# A minibinder against a viral A-type inclusion protein from Mucilaginibacter

The surface covered by the binder lay on two helical stretches and an adjoining loop of the target, a viral A-type inclusion protein from Mucilaginibacter. Methionines and leucines gave it a nonpolar middle, with acidic side chains at one end and exposed backbone at the other. The binder was a helical protein of 77 residues. Each structure and effect reported here rests on a computed assessment of the interface rather than a measurement.

Target sequence: MNKLVYIAVSVLMLSACANAKKEEKVLQKEVLDSHEKVMANDEKAMINKMKLDTLIKKADSLKLNKQEAVELSNKLVYADEKMSDWMGKLSLDNSGKNHDDIMKYWEAQKIQVKQIDSMLVDATAQSEAYLQKNVKK

Starting binder sequence: SVYETAREYSREIIALAERFGEPLDILRRELGKVTEEARRYGENVDRENLKRRLEALGKTVRDRDVAFAIKVLTGEV

Co-folded model of the target and the binder:
């Protein structure tokens, strides 16, 4: 048996496996870093929810139509619940998965995290506009 | 290394727990045990045991963000 050919094939296979594992880790880190951004946006969303809940409680005395405030509060809660559900369902266990399945899983998580972020950002922006028009400063 | 990972994530988990009002005494104790075991045994550490300990710890935590940070550490050891 030609030992040089065996050694060269073994080195190439180890390099390809190392590159695949690096690619998986990069994508996983990208998703988890995106989740940190989503956590910050969720904090902003929950601040606005608290402001809306205060306004809803005072709506009769302020003669406000509270229907829009309730709808916006529900949108904020819905987005927060989607974040909580995603966090609870996320699996970092790659046992029994090949490279392609690991990449597909994390690509799907990247999409879901981005969708949750968009829901939080949109609901926060809508509630902020409502609060600025209906609550001074 | 497993030790560096455990140490760095434990600091982040404690910072989150302090920020969100999660009780710190159990977290400091159990994360300290995980970190010290990783320091002591290095690359020979029983990673499956560390994962089981971290999974059990995560179930005792009330704040979802702290629990998620523990889940991430569990996946990294």
């Amino acid at each position: 048996m030609n030992k040089l050919v065996y050694i060269a094939v073994s080195v190439l296979m180890l390099s390809a496996c190392a590159n695949a594992k690096k690619e998986e880790k990069v994508l996983q880190k990208e998703v988890l870093d995106s989740h940190e951004k989503v956590m910050a946006n969720d904090e902003k969303a929950m601040i606005n929810k608290m402001k809306l809940d205060t306004l809803i409680k005072k709506a009769d005395s302020l003669k406000l139509n509270k229907q829009e405030a309730v709808e916006l509060s529900n949108k904020l809660v819905y987005a927060d619940e989607k974040m909580s559900d995603w966090m609870g369902k996320l699996s970092l266990d790659n046992s029994g998965k090949n490279h392609d399945d690991i990449m597909k899983y994390w690509e799907a998580q990247k999409i879901q995290v981005k969708q949750i972020d968009s829901m939080l950002v949109d609901a926060t922006a809508q509630s902020e506009a409502y609060l600025q028009k209906n609550v001074k400063k | 290394s497993v030790y560096e990972t455990a140490r760095e994530y434990s600091r982040e988990i404690i910072a989150l727990a302090e920020r969100f009002g999660e009780p710190l005494d159990i977290l400091r104790r159990e994360l300290g045990k995980v970190t010290e075991e990783a320091r002591r045994y290095g690359e020979n550490v029983d990673r499956e045991n560390l994962k089981r300990r971290l999974e059990a710890l995560g179930k005792t935590v009330r704040d979802r963000d702290v629990a998620f940070a523990i889940k991430v550490l569990t996946g990294e050891v």

Binder helix 4 made most of the starting contacts. Its R64 formed salt bridges with target D42 and D80, its D65, F68 and V72 lay along the nonpolar middle, and its K71 reached the target backbone. From binder helix 1, R19 paired with target E43. Each design was compared with the parent sequence, meaning the best one found up to that point.

## The rim and the acidic pair

Substituting L to V at position 16, G to A at position 75 and E to S at position 76 decreased the binder's predicted affinity. A75 rested against target L92, which glycine had only grazed, while S76 lost a faint contact with target Q28. Position 16 made no lasting contact either way. Binder E12 also came near target E36, a possible source of repulsion, but no single cause could be isolated.

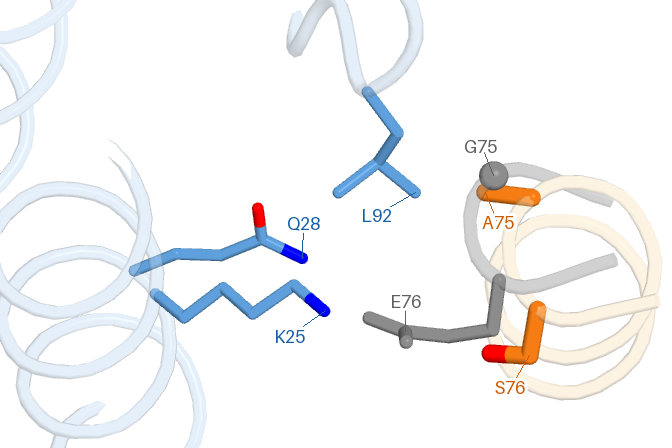
G to A at position 75 and E to S at position 76 beside target K25, Q28 and L92, with old side chains gray, new ones orange and target residues blue. Throughout, dashed lines are the polar contacts of just the one model drawn; the description keeps to bonds found in a majority of the models.

The next design substituted R to K at position 64, and the predicted outcome was a large decline in binding. Besides its salt bridges, the arginine had hydrogen-bonded to target S84 and leaned on S84 and M87. The variant could not be placed reliably on the target. Since lysine keeps the charge, reach or hydrogen-bonding geometry may have mattered in this sequence.

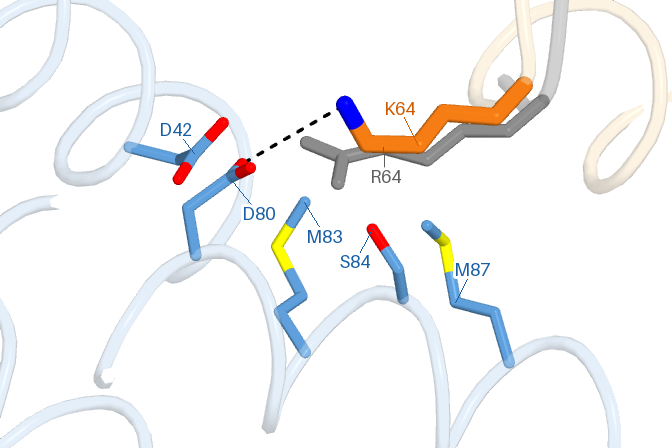
R to K at position 64 among target D42, D80, S84 and M87.

For D to Y at position 65, the computed verdict was about neutral. Aspartate had touched only target M39, whereas tyrosine also reached M87 and D42 and hydrogen-bonded to the latter. Binder L16 and F20 gained contacts with target M39 and E43, respectively. The added contacts brought no clear benefit, and the starting sequence remained the parent.

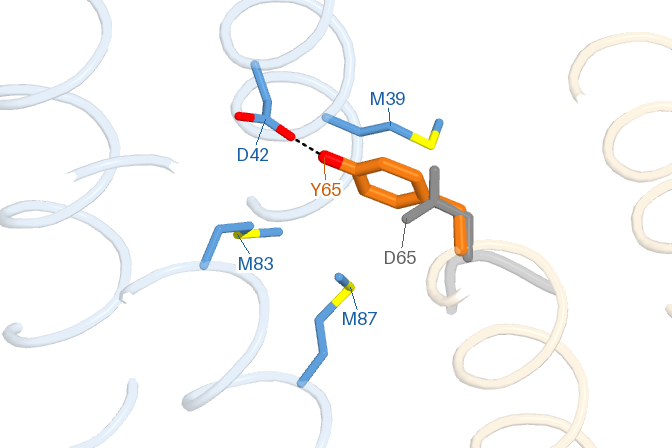
D to Y at position 65 beside target M39, D42, M83 and M87.

## The contact face of helix 4

Together, D to P at position 65 and K to N at position 71 greatly decreased predicted affinity. No dependable bound arrangement emerged. K71 had hydrogen-bonded to the backbone of target M87, G88 and L90 and lain against L92. Asparagine was probably too short to do the same, and proline may have distorted helix 4 where aspartate had met target M39.

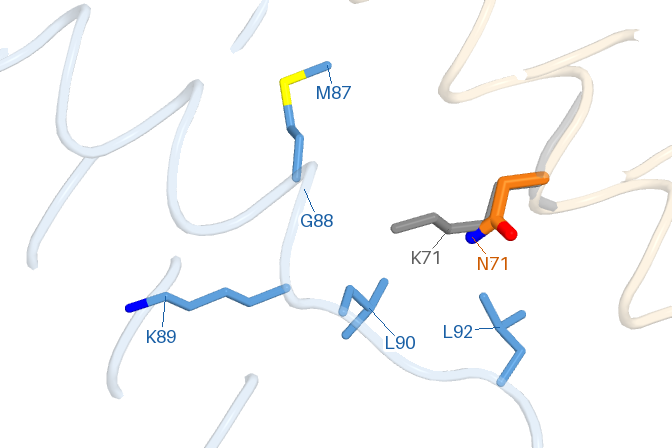
K to N at position 71, overlaid on the parent pose, near target M87, G88, L90 and L92.

Another design combined L to N at position 16, D to F at position 65 and K to I at position 71, and modelled binding declined steeply. Its position on the target was uncertain. An isoleucine side chain cannot donate the hydrogen bonds that lysine made, although the other substitutions may have contributed.

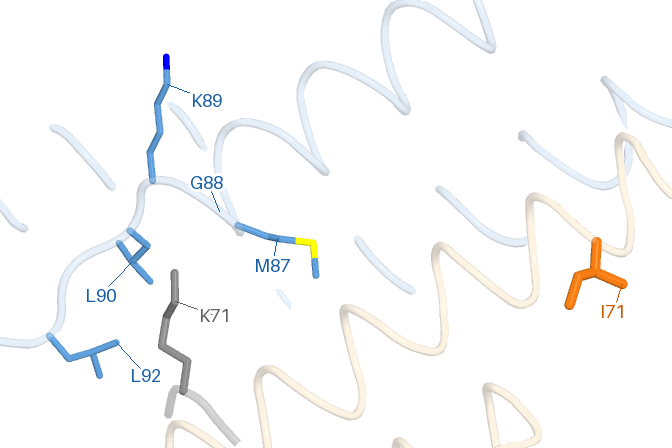
K to I at position 71, overlaid on the parent pose, near target M87, G88, L90 and L92.

For L to V at position 16, R to Y at position 64 and E to L at position 76, the predicted verdict was strongly unfavorable. Without a trustworthy complex, only the old contacts offered a clue. Binder L16 and E76 had made little contact, so the likeliest cause was the loss of positive charge beside target D42 and D80.

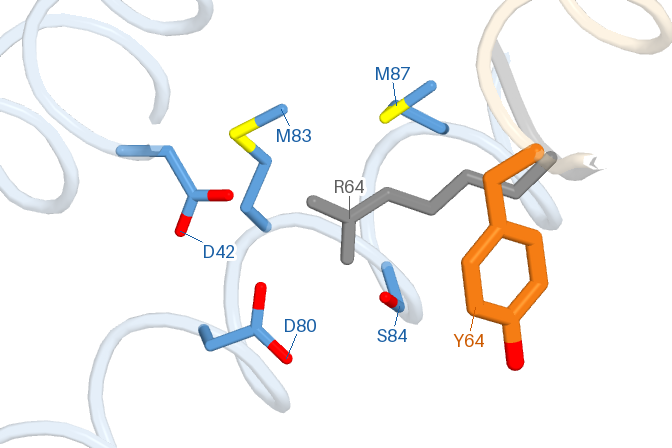
R to Y at position 64, overlaid on the parent pose, near target D42, D80 and S84.

On its own, K to M at position 71 sharply decreased the binder's expected affinity and left its placement unresolved. Methionine resembles lysine in length and flexibility but lacks the ammonium group. This suggested that the hydrogen bonds to target M87, G88 and L90 mattered more than bulk. Backbone carbonyls at the end of a helix often lack partners and readily accept a charged donor.

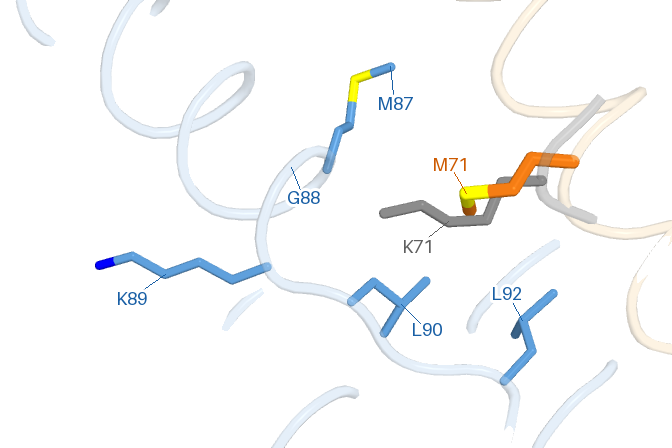
K to M at position 71 beside target M87, G88, L90 and L92.

The substitutions R to K at position 64 and D to Y at position 65 were then made together, and the result was a large improvement in predicted binding. K64 kept the arginine's contacts and added a hydrogen bond to the backbone of target D80. Y65 spread across target H35, M39, D42, M83 and M87, hydrogen-bonding to D42. Binder L16 and F20 met target M39, and F20 also met E43, while binder K71 lost its contact with target L92.

Separately, one substitution had been very harmful and the other neutral. Perhaps the slimmer lysine let the ring settle against target H35 and M83, while the ring in turn held the lysine in place. This design became the parent sequence.

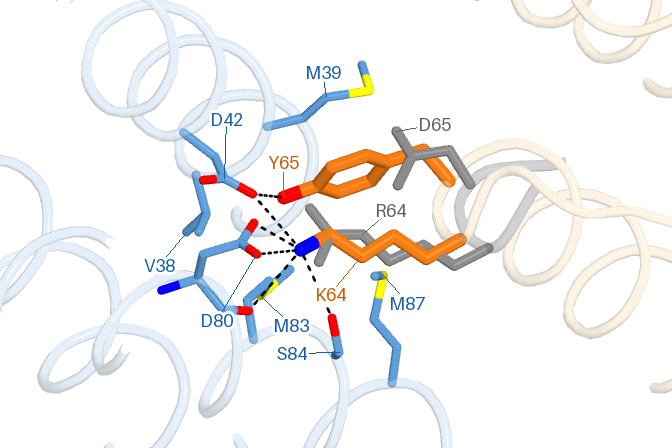
R to K at position 64 and D to Y at position 65 among target M39, D42, D80, M83 and M87.

## Helices 1 and 4 around target M39 and E43

For F to H at position 20, K to E at position 71 and E to F at position 76, the computed verdict was strongly unfavorable. No reliable complex was obtained. Glutamate would put a negative charge against the backbone oxygens that K71 had bonded to, a plausible cause, though replacing the F20 ring on target M39 and E43 could also have counted.

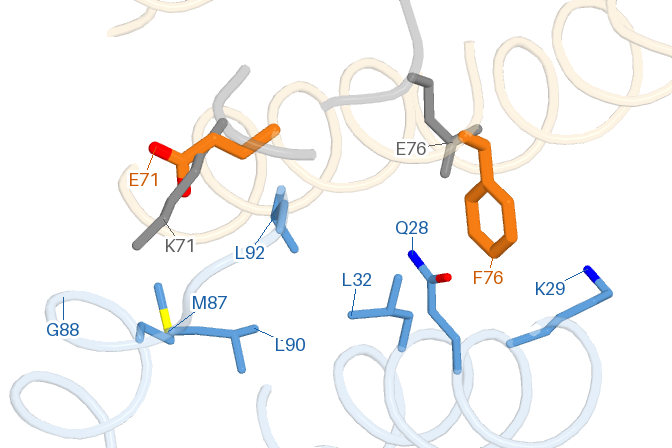
K to E at position 71 and E to F at position 76 near target Q28, L32, M87, G88 and L90.

Substituting L to I at position 16 and K to Y at position 64 greatly decreased predicted affinity, and the binding mode became uncertain. L16 had rested on target M39, and K64 had bridged target D42 and D80. Tyrosine at position 64 again left those acids without their positive partner, though it was never tested alone.

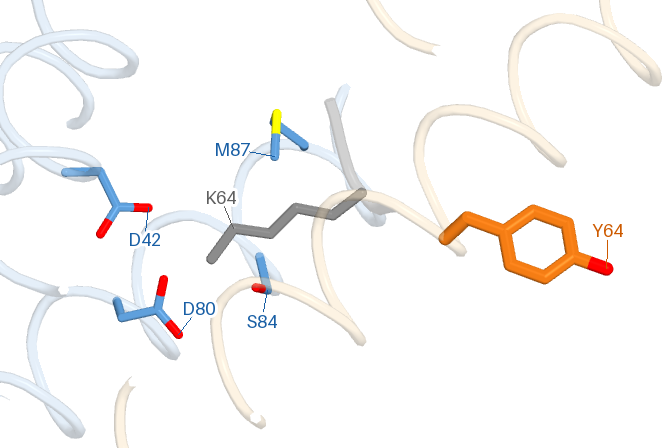
K to Y at position 64, overlaid on the parent pose, near target D42, D80, S84 and M87.

A further design carried R to N at position 19 and Y to F at position 65, and its expected binding fell steeply. It could not be positioned with confidence. The substitutions removed both the charge that paired with target E43 and the hydroxyl that bonded to target D42, and either loss might have been responsible.

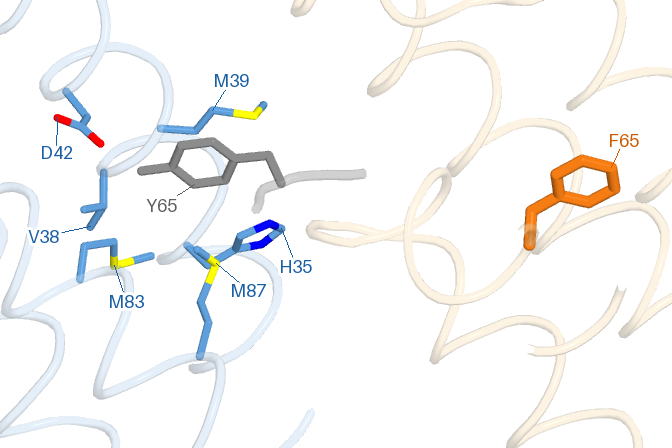
Y to F at position 65, overlaid on the parent pose, near target H35, M39, D42 and M83.

For L to Y at position 16 with R to N at position 19, the predicted verdict was strongly unfavorable. Y16 stayed on target M39 and hydrogen-bonded to E36, and binder E76 gained a hydrogen bond to target Q28. However, N19 made no lasting contact, and binder F20 also left target E43. The new bonds apparently did not make up for releasing E43.

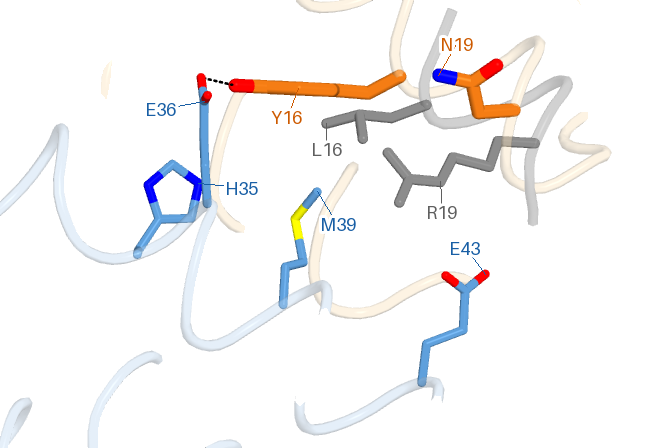
L to Y at position 16 and R to N at position 19 beside target H35, E36, M39 and E43.

The single substitution F to K at position 20 increased the binder's predicted affinity. Phenylalanine had lain against target M39 and E43, whereas lysine formed a salt bridge with E43 alongside binder R19. A positive side chain probably suited this acid better than a nonpolar ring did, and K20 was carried forward.

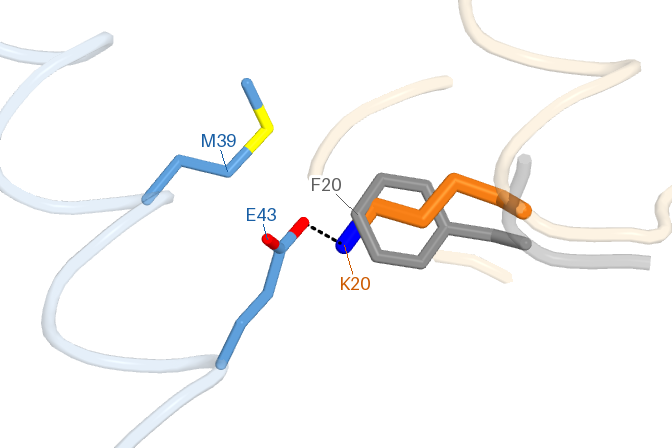
F to K at position 20 beside target M39 and E43.

## The end of helix 4 near target L92 and Q28

The next design introduced K to E at position 33, N to A at position 49 and G to S at position 75, and modelled binding improved. S75 settled against target L92, which glycine had scarcely reached, while binder F68 lost contact with target W86. Positions 33 and 49, in binder helices 2 and 3, had no stable target contact before or after. They might have acted through charge or helix stability, so S75 could not be given sole credit. All three substitutions entered the parent sequence.

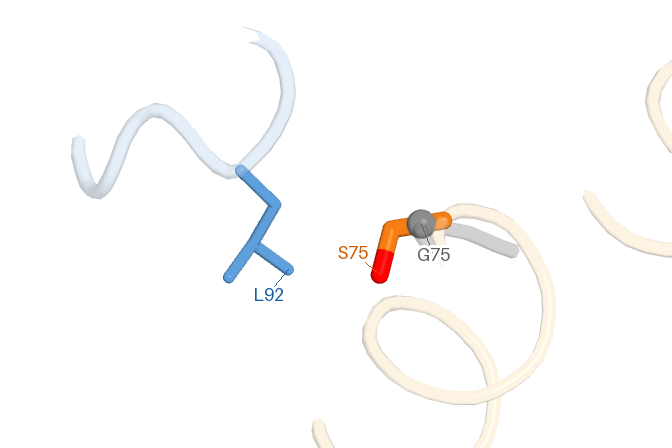
G to S at position 75 beside target L92.

For E to Q at position 76, the computed verdict was essentially neutral. Both side chains only brushed target Q28, suggesting that charge mattered little at this edge. The parent sequence kept its glutamate.

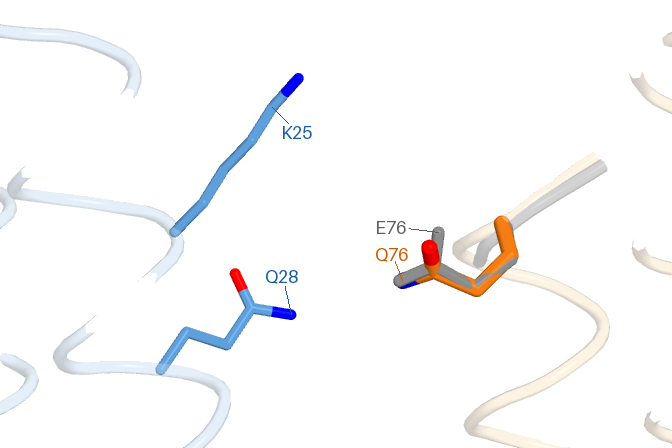
E to Q at position 76 near target K25 and Q28.

## The aromatic center and its charged flanks

Substituting R to T at position 19, Y to F at position 65 and E to V at position 76 greatly decreased predicted affinity. F65 still covered target M39, D42, M83 and M87 but lost the contact with H35 and the hydrogen bond to D42. T19 gave up the salt bridge to target E43, and V76 made no lasting contact. The polar losses probably mattered, though their shares could not be separated.

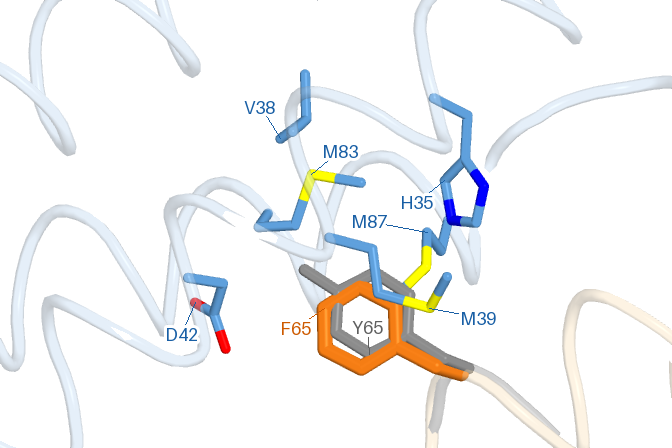
Y to F at position 65 among target H35, M39, D42, M83 and M87.

When F to Y at position 68 was combined with K to R at position 71, the predicted outcome was a large decline in binding. No credible bound structure resulted. F68 had sat among target L32, H35, M87 and L90, a largely nonpolar setting where a hydroxyl could be costly to bury. Arginine's broad tip may also have fitted the backbone site less well than lysine's.

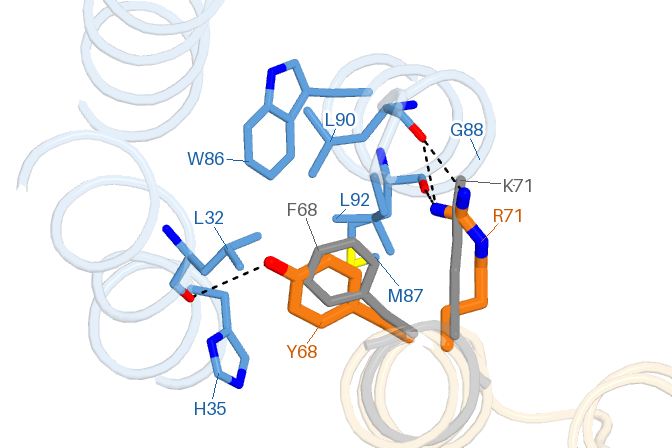
F to Y at position 68 and K to R at position 71 near target L32, H35, M87, G88 and L90.

For R to K at position 19, Y to T at position 65 and E to V at position 76, the modelled verdict was strongly unfavorable. The binder's placement was again uncertain. Position 19 kept its charge and position 76 was peripheral, so suspicion fell mainly on threonine, which is too small to span target H35, M39 and M83 as tyrosine had.

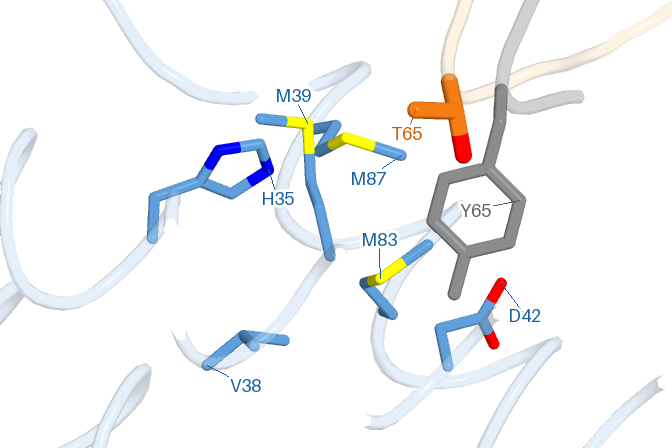
Y to T at position 65 among target H35, M39, D42, M83 and M87.

Together, R to F at position 19 and K to E at position 20 sharply decreased expected affinity, and no dependable complex was found. Both original residues had formed salt bridges with target E43, and in this parent K20 also touched target M39. Replacing them with a ring and an acid probably turned attraction into repulsion.

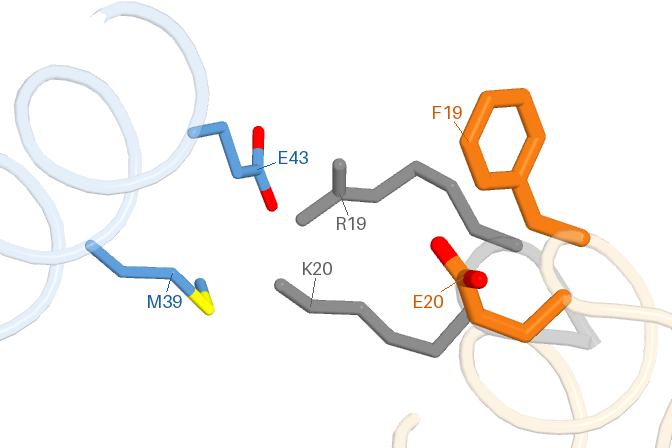
R to F at position 19 and K to E at position 20, overlaid on the parent pose, beside target M39 and E43.

## The interface as a whole

The best design carried F to K at position 20, K to E at position 33, N to A at position 49, R to K at position 64, D to Y at position 65 and G to S at position 75. It was predicted to bind far better than the starting sequence, with a confidently modelled interface.

Final binder sequence: SVYETAREYSREIIALAERKGEPLDILRRELGEVTEEARRYGENVDREALKRRLEALGKTVRDKYVAFAIKVLTSEV

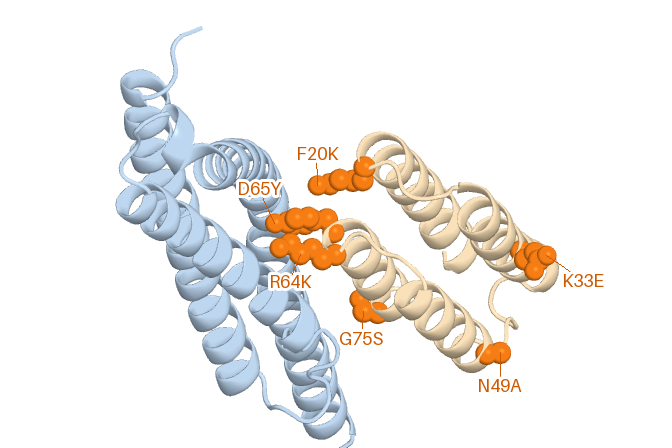
The whole final complex, with the target pale blue, the binder pale orange and the side chains that differ from the start shown as orange spheres.

The predictions favored a nonpolar center flanked by positive charges. In the center, binder Y65 covered the target's methionines while bonding to D42, and binder F68 lay among target L32, H35, M87 and L90. Binder L16, V72 and S75 added packing against target M39, L32 and L92, respectively, though their individual value was not established. On one flank, binder R19 and K20 paired with target E43, and binder K64 with target D42 and D80. Lysine was favored at position 64 only in company with Y65. On the other flank, binder K71 donated hydrogen bonds to the target backbone.

The predictions disfavored every design that replaced binder K71 or R19, removed the charge at position 64, or gave up Y65 once it was in place, although of these only the loss of K71 was tested alone. They also argued against assuming that a similar side chain is a safe substitute, or that extra contacts at the rim can repay a lost salt bridge.